Designing a nanobody against a PqqD family protein

The nanobody covers a stretch of strands on a PqqD family protein from Bacillota, along with neighboring loops and one side of a helix. This surface mixes hydrophobic side chains with charged ones.

Target sequence: MKLKNEFITYNTDDRQIMVATDTKLFSGLVKSNETAAFIIDCLKEETDEDSIIEKMLQEYDAPREVIAKDVHLVIEKLKGINAIDA

Starting nanobody: QVQLVESGGGSVQAGGSLRLSCAASGSISSFYIAAWFRQAPGKGREGVAVIDDGRPMIDAVKGRFTISQDNAKNTLYLQMNSLKPEDTAMYYCAAYIGKIGASIYIIPPSNLYWGQGTQVTVSS

Backbone model:
Amino acid sequence: MKLKNEFITYNTDDRQIMVATDTKLFSGLVKSNETAAFIIDCLKEETDEDSIIEKMLQEYDAPREVIAKDVHLVIEKLKGINAIDA
Amino acid sequence: QVQLVESGGGSVQAGGSLRLSCAASGSISSFYIAAWFRQAPGKGREGVAVIDDGRPMIDAVKGRFTISQDNAKNTLYLQMNSLKPEDTAMYYCAAYIGKIGASIYIIPPSNLYWGQGTQVTVSS
Repeated sequence: MKLKNEFITYNTDDRQIMVATDTKLFSGLVKSNETAAFIIDCLKEETDEDSIIEKMLQEYDAPREVIAKDVHLVIEKLKGINAIDA
Repeated sequence: QVQLVESGGGSVQAGGSLRLSCAASGSISSFYIAAWFRQAPGKGREGVAVIDDGRPMIDAVKGRFTISQDNAKNTLYLQMNSLKPEDTAMYYCAAYIGKIGASIYIIPPSNLYWGQGTQVTVSS
């Protein structure tokens, strides 16, 4: 899976805003905190949930179950706005 | 509810500057996110600058555009410097006034207030 090329992000240290360049796909805004932004940034290249979870385990001191739930939530929300190429 | 009206567009030579304004009817002190979008002829609408809870975000034009707000005047601004012909587009402001309390939050376009746009034309 990969984030569609039409979706672009603006990052700070602790948050991200994402917009689309094609109003037919999505013409709103997505606001993400630091951890959701990390997940979205992983999706800028072809990947899968397990690979994202492993990268997060290297960066964050949190239980695997917590990380896996957050990864799944972010991916499901992005699928809901058709932002993912499966 | 809230109405947004853009102004300050016009024609300018490449290398010039313009400041766009977005006047709000209603209190912008409850704005949690505001943004400027642009749409060139035959292109999709793209975000160019975002202000989140008073904090400007990095823009798509790599520091040539600066978003700001003046809560006392209920106005958003886009300062556009070093303009290029590729910046020619209709420019829109948009705002969201709802509270955000989630790690990821989807704001659909129907939940944004939009202006009607102001045209910017940059000649070489």

Every structure here is a computed model, and every outcome is a prediction drawn from such models, not a measurement. Numbering runs sequentially along each chain rather than following an antibody scheme. Each variant changes the incumbent, the best nanobody so far, and is compared with it.

Q: In CDR3, Y105 shares a backbone hydrogen bond with target K31, and L112 rests on target G28 and L29. Will the target be bound less tightly after Y105F/L112G?

A: Yes, far less tightly, by prediction. No reliable binding arrangement emerges. Glycine may remove useful packing and loosen the loop, but the two changes cannot be separated.

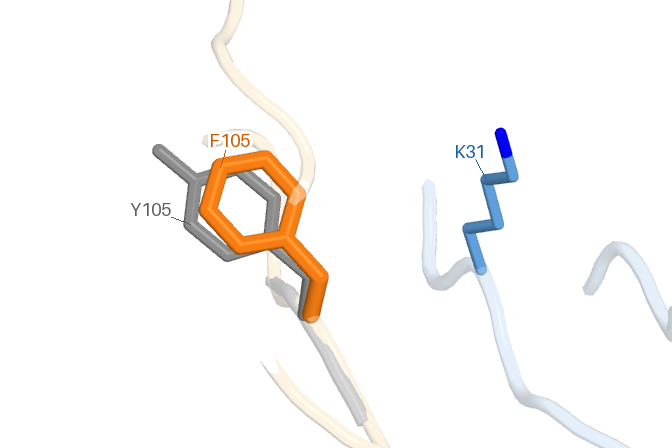
Y105F beside target K31, with the old side chain gray, the new one orange and target residues blue. Here and below, any dashes link polar atoms that lie close in one sampled model; the text counts only contacts that most of the models share.

Q: R55 in CDR2 forms a salt bridge with target D14 but lies against the like-charged target R15. I only have budget for variants that improve binding. Does R55E qualify?

A: It qualifies; predicted binding goes up, and this becomes the incumbent. E55 forms a salt bridge with target R15, so attraction probably replaces repulsion.

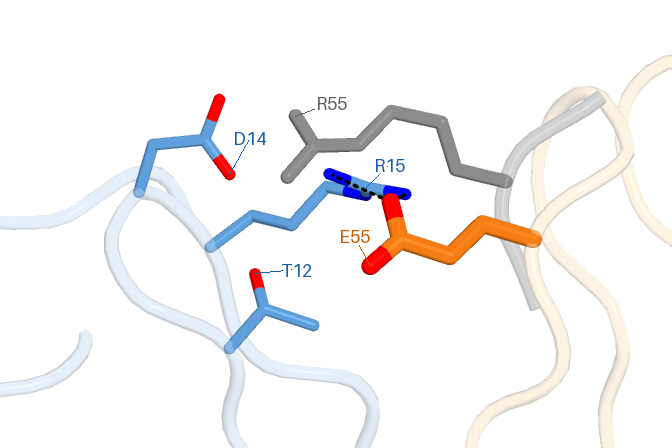
R55E with target T12, D14 and R15.

Q: A102 in CDR3 has no lasting contact with the target. Is A102P likely to strengthen binding?

A: No, it is predicted to weaken it. Proline also stays off the target, while binder M57 gains contact with target N11. These contacts do not explain the loss.

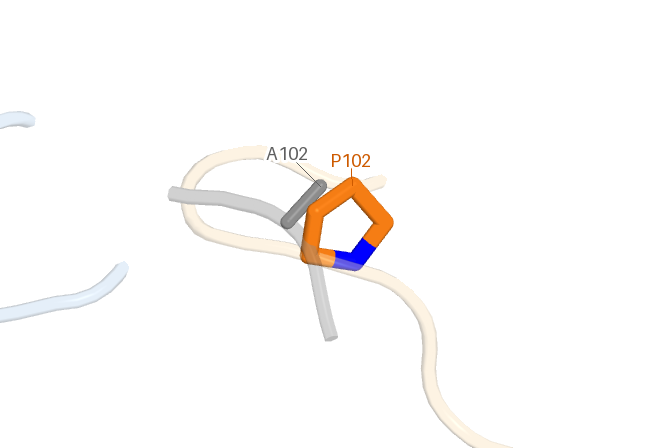
A102P, with no target residue close enough to draw.

Q: D52 in CDR2 forms salt bridges with target R15 and K31. True or false: D52N would boost affinity.

A: False; predicted affinity falls sharply. N52 hydrogen-bonds to target R15, but both salt bridges vanish. Since asparagine is about the size of aspartate, the missing charge is the likely cause.

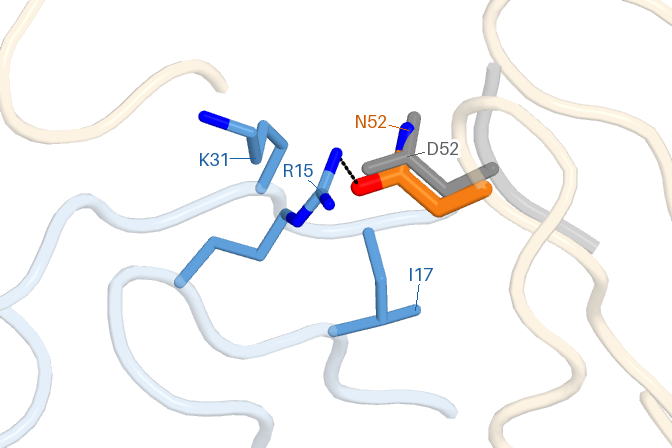
D52N with target R15, I17 and K31.

Q: I107 in CDR3 lies against target L29, and their backbones share a hydrogen bond. How would I107Y change the interaction?

A: It is expected to weaken it greatly. The modeled complex is too uncertain to interpret. Beta-branched isoleucine suits strand-like pairing, and tyrosine may be too bulky here.

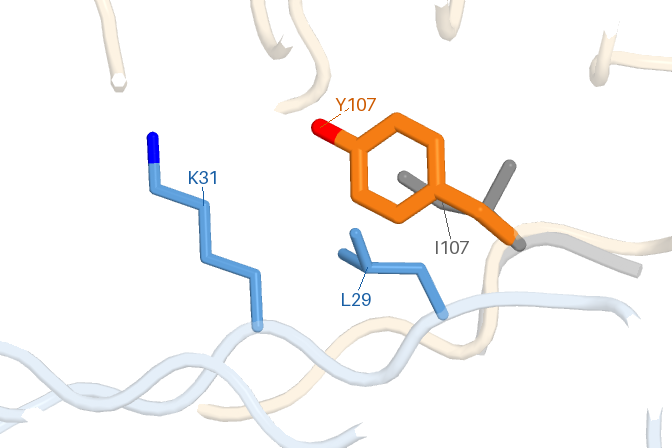
I107Y with target L29 and K31.

Q: I33 in CDR1 touches target L29 and K31. What is the impact of I33H on binding strength?

A: Computed binding strength decreases steeply, and the nanobody finds no dependable placement. A polar ring is plausibly a poor partner for leucine and the hydrocarbon stem of lysine.

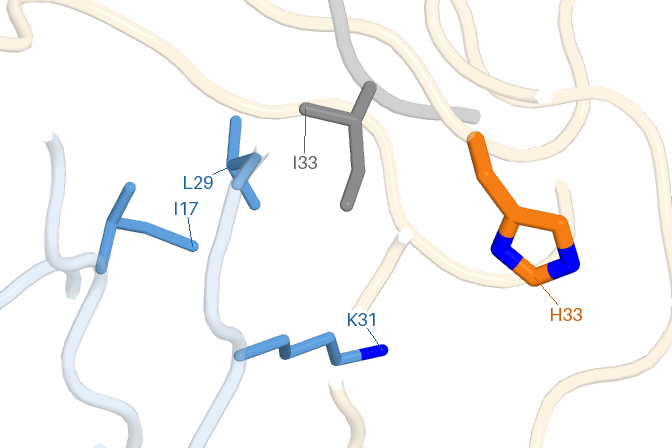
I33H with target I17, L29 and K31.

Q: Y32 in CDR1 only grazes target K31, and I97 in CDR3 makes no consistent target contact. Will the target be bound less tightly after Y32S/I97T?

A: No, more tightly in the model, and both changes join the incumbent. Neither new residue holds the target. Binder A35 gains contact with target L29, while binder M57 leaves target Q16. The benefit seems indirect and cannot be assigned to either change.

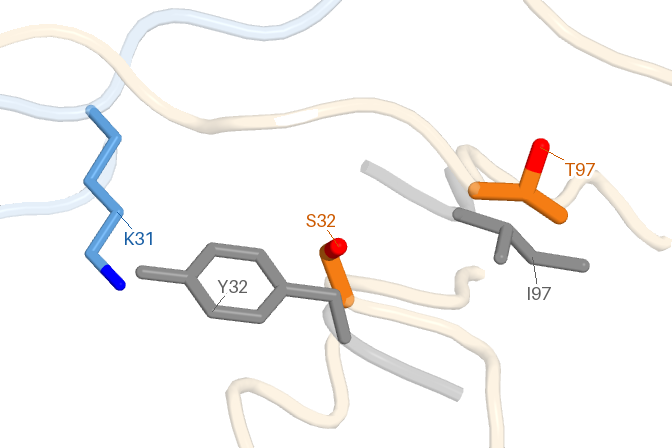
Y32S/I97T with target K31.

Q: E55 in CDR2 pairs with target R15. Does E55Y qualify for a budget reserved for better binders?

A: It doesn't; predicted binding goes down. Tyrosine loses the salt bridge and finds no stable contact instead. Glutamate outperforms both arginine and tyrosine, suggesting that the negative charge itself helps.

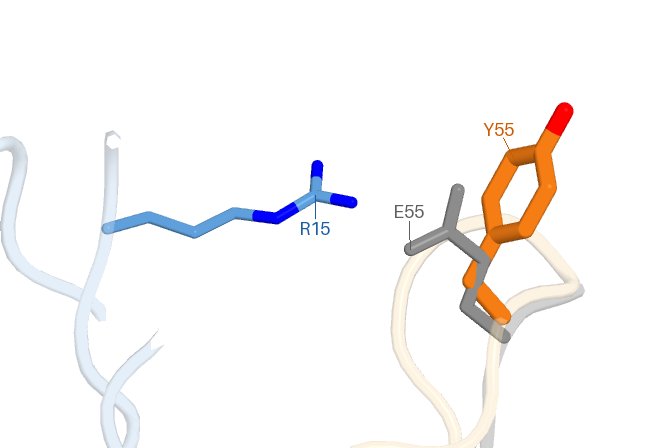
E55Y with target R15.

Q: In the incumbent, I33 of CDR1 leans on target L29. Is I33F likely to strengthen binding?

A: No, the prediction is much weaker binding. F33 reaches target I17, L29 and K31, but binder M57 loses target Y10. As histidine also fares badly, this site may accommodate rings poorly, whatever their polarity.

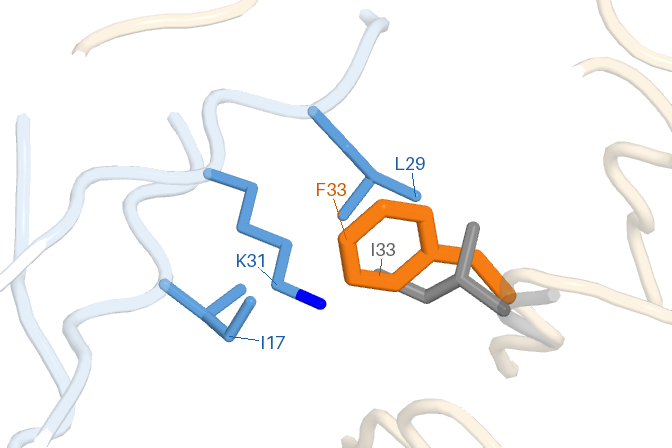
I33F with target I17, L29 and K31.

Q: I106 in CDR3 sits among target F26, V30 and I81. True or false: I106V would boost affinity.

A: True, predicted affinity goes up, and the change is carried forward. V106 keeps target F26 and V30 but loses I81, and binder A35 leaves target L29. The smaller side chain may fit more comfortably, though the contacts alone do not explain the gain.

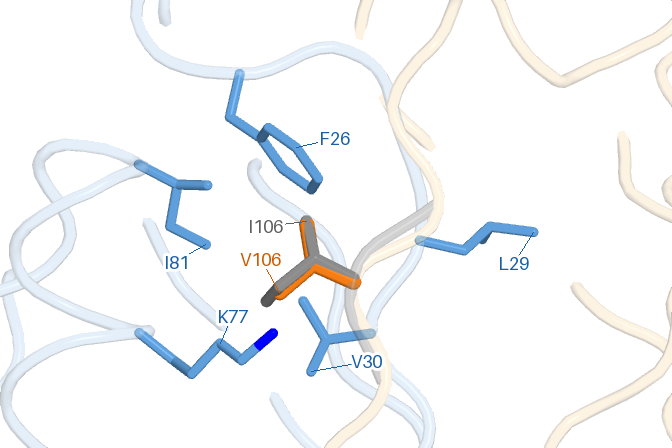
I106V with target F26, V30, K77 and I81.

Q: Neither A102 nor N111, both in CDR3, touches the target steadily. How would A102P/N111D change the interaction?

A: It is predicted to strengthen it, making this the incumbent. Both positions remain without steady contacts, while binder A35 regains target L29. A102P alone hurts an earlier incumbent, but the background differs and N111D is not tested alone, so the credit stays with the pair.

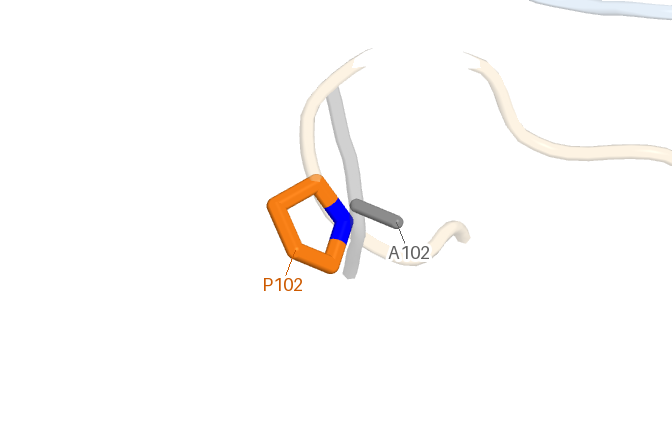
A102P, with no target residue near enough to show.

Q: I58 in CDR2 nestles against target T9, I17 and V19. What is the impact of I58A on binding strength?

A: Modeled binding strength decreases. A58 touches target Y10 instead, and binder G42 and D52 lose backbone hydrogen bonds to target K24 and R15, respectively. Alanine is probably too short to cover this largely hydrophobic patch.

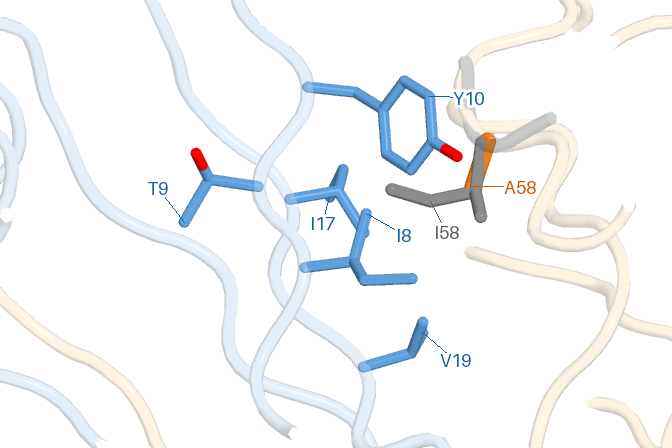
I58A with target T9, Y10, I17 and V19.

Q: P109 in CDR3 rests against target S27. Will the target be bound less tightly after P109K?

A: Yes, less tightly, as computed. K109 still meets target S27, but binder A35, F37 and G42 lose their respective contacts with target L29, G28 and K24. Proline's rigidity may help seat the wider interface.

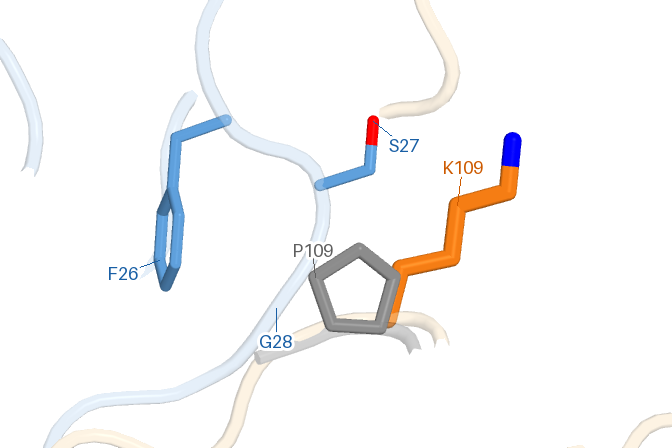
P109K with target F26, S27 and G28.

Q: I58 of CDR2 still covers target T9, I17 and V19. If I can pay only for improved binding, does I58Q qualify?

A: It doesn't; predicted binding drops a long way. Q58 merely brushes target Y10, and binder A35 and F37 lose packing contacts. Together with alanine's result, this suggests the patch needs hydrophobic bulk, which a polar amide cannot supply.

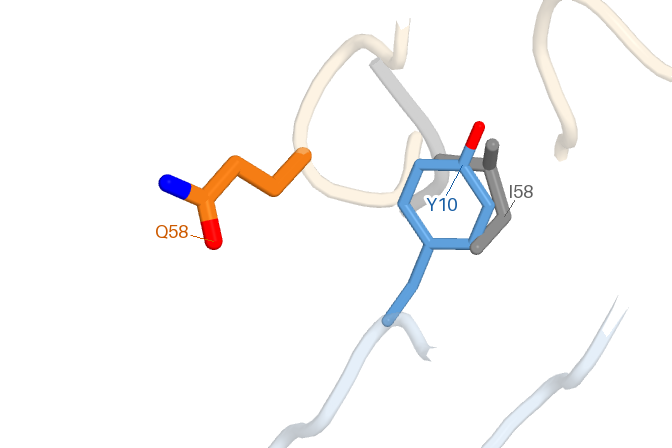
I58Q near target Y10, with the old binder laid onto the new pose.

Q: In CDR3, P109 contacts target S27, while L112 now only skims target S27, G28 and L29. Is P109K/L112D likely to strengthen binding?

A: No, it is expected to weaken it severely. No trustworthy complex results. P109K alone does less harm to the same incumbent, so L112D probably adds damage, perhaps by placing a charge near hydrophobic target L29.

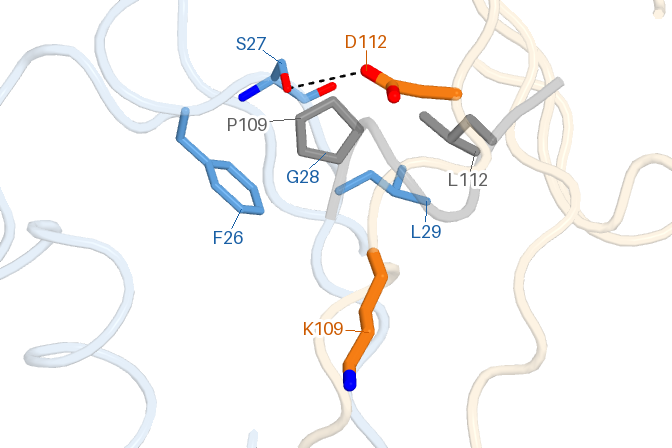
P109K/L112D with target F26, S27, G28 and L29.

Q: Y105 in CDR3 pairs its backbone with that of target K31. True or false: Y105L would boost affinity.

A: False; computed affinity goes down. The backbone bond survives and binder V106 gains target K77, but binder I104 loses target L78 and binder A35 loses target L29. Tyrosine may help position the loop.

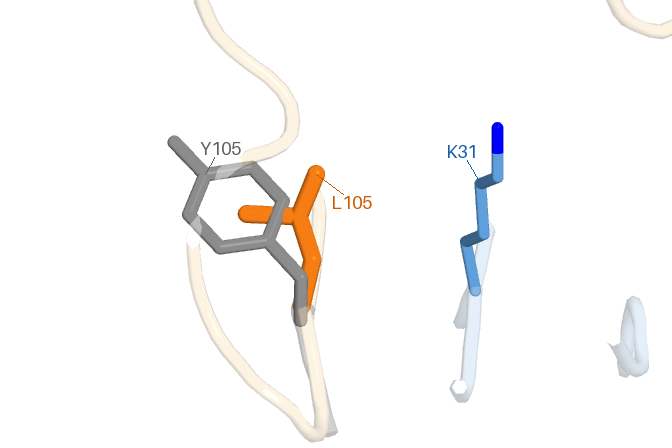
Y105L with target K31.

Q: In CDR2, D52 forms salt bridges with target R15 and K31, and M57 spans target Y10, T12, R15 and I17. How would D52W/M57T change the interaction?

A: It would weaken it greatly, according to the prediction. W52 touches target R15 and K31 without salt bridges, and T57 keeps only target T12. New backbone hydrogen bonds elsewhere apparently fail to compensate. The lost charge echoes D52N, although either change could contribute.

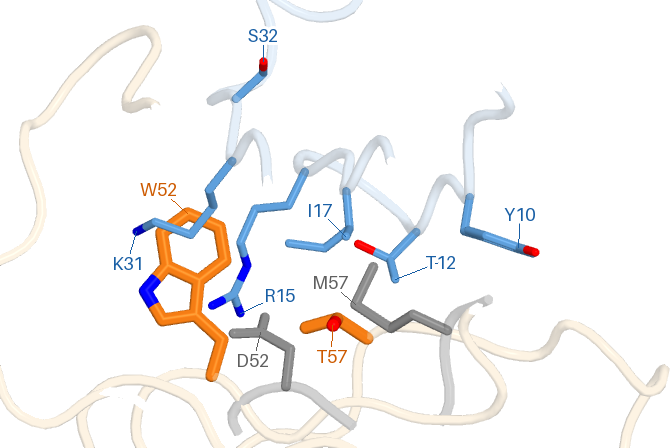
D52W/M57T with target Y10, T12, R15, I17 and K31.

Q: I104 in CDR3 fits between target V30 and the target helix bearing V74, K77 and L78. What is the impact of I104L on binding strength?

A: Predicted binding strength decreases. L104 keeps those partners, adding target I40 and a backbone hydrogen bond to target K77, but binder V106 loses target V30. Leucine's different branching may disturb the neighboring fit.

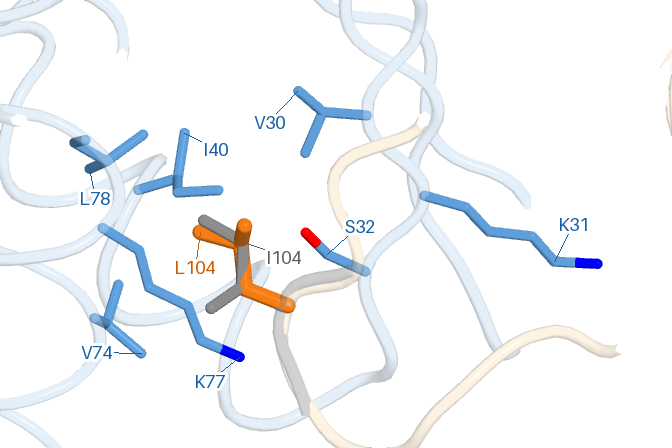
I104L with target V30, I40, V74, K77 and L78.

The best design overall is Y32S/R55E/I97T/A102P/I106V/N111D. It is predicted to bind far better than the start, with a confidently modeled interface.

Final sequence: QVQLVESGGGSVQAGGSLRLSCAASGSISSFSIAAWFRQAPGKGREGVAVIDDGEPMIDAVKGRFTISQDNAKNTLYLQMNSLKPEDTAMYYCAAYTGKIGPSIYVIPPSDLYWGQGTQVTVSS

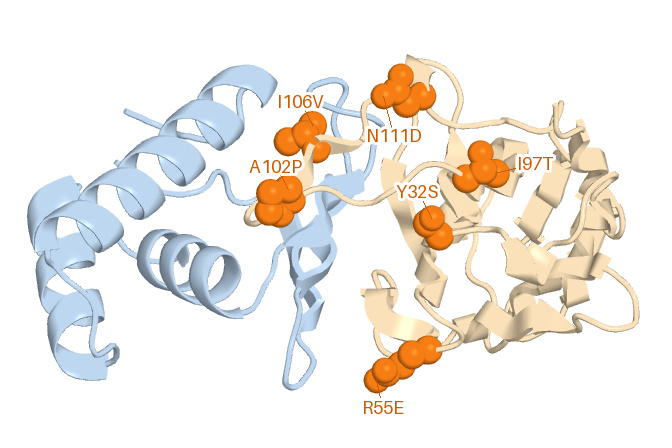
The final complex, with the target pale blue, the binder pale orange and side chains that differ from the start as orange spheres.

Against this target, the predictions favor a CDR3 whose backbone at positions 103, 105 and 107 pairs with target N33, K31 and L29. Around that pairing they prefer beta-branched hydrophobic residues, binder I104, V106 and I107, supported by Y105, P109 and probably L112. In CDR2 they favor acidic D52 facing target R15 and K31, and acidic E55 facing target R15. Binder I33 and I58 cover hydrophobic parts of the target strands, with binder M57 alongside. The pairs Y32S/I97T and A102P/N111D help without steady contacts of their own.

The predictions argue against removing the binder's negative charge at 52 or 55, putting rings at 33 or 107, making 58 small or polar, or replacing P109 with lysine. They also discourage counting on extra contacts, since F33 and L104 each touch more of the target yet lower the expected affinity.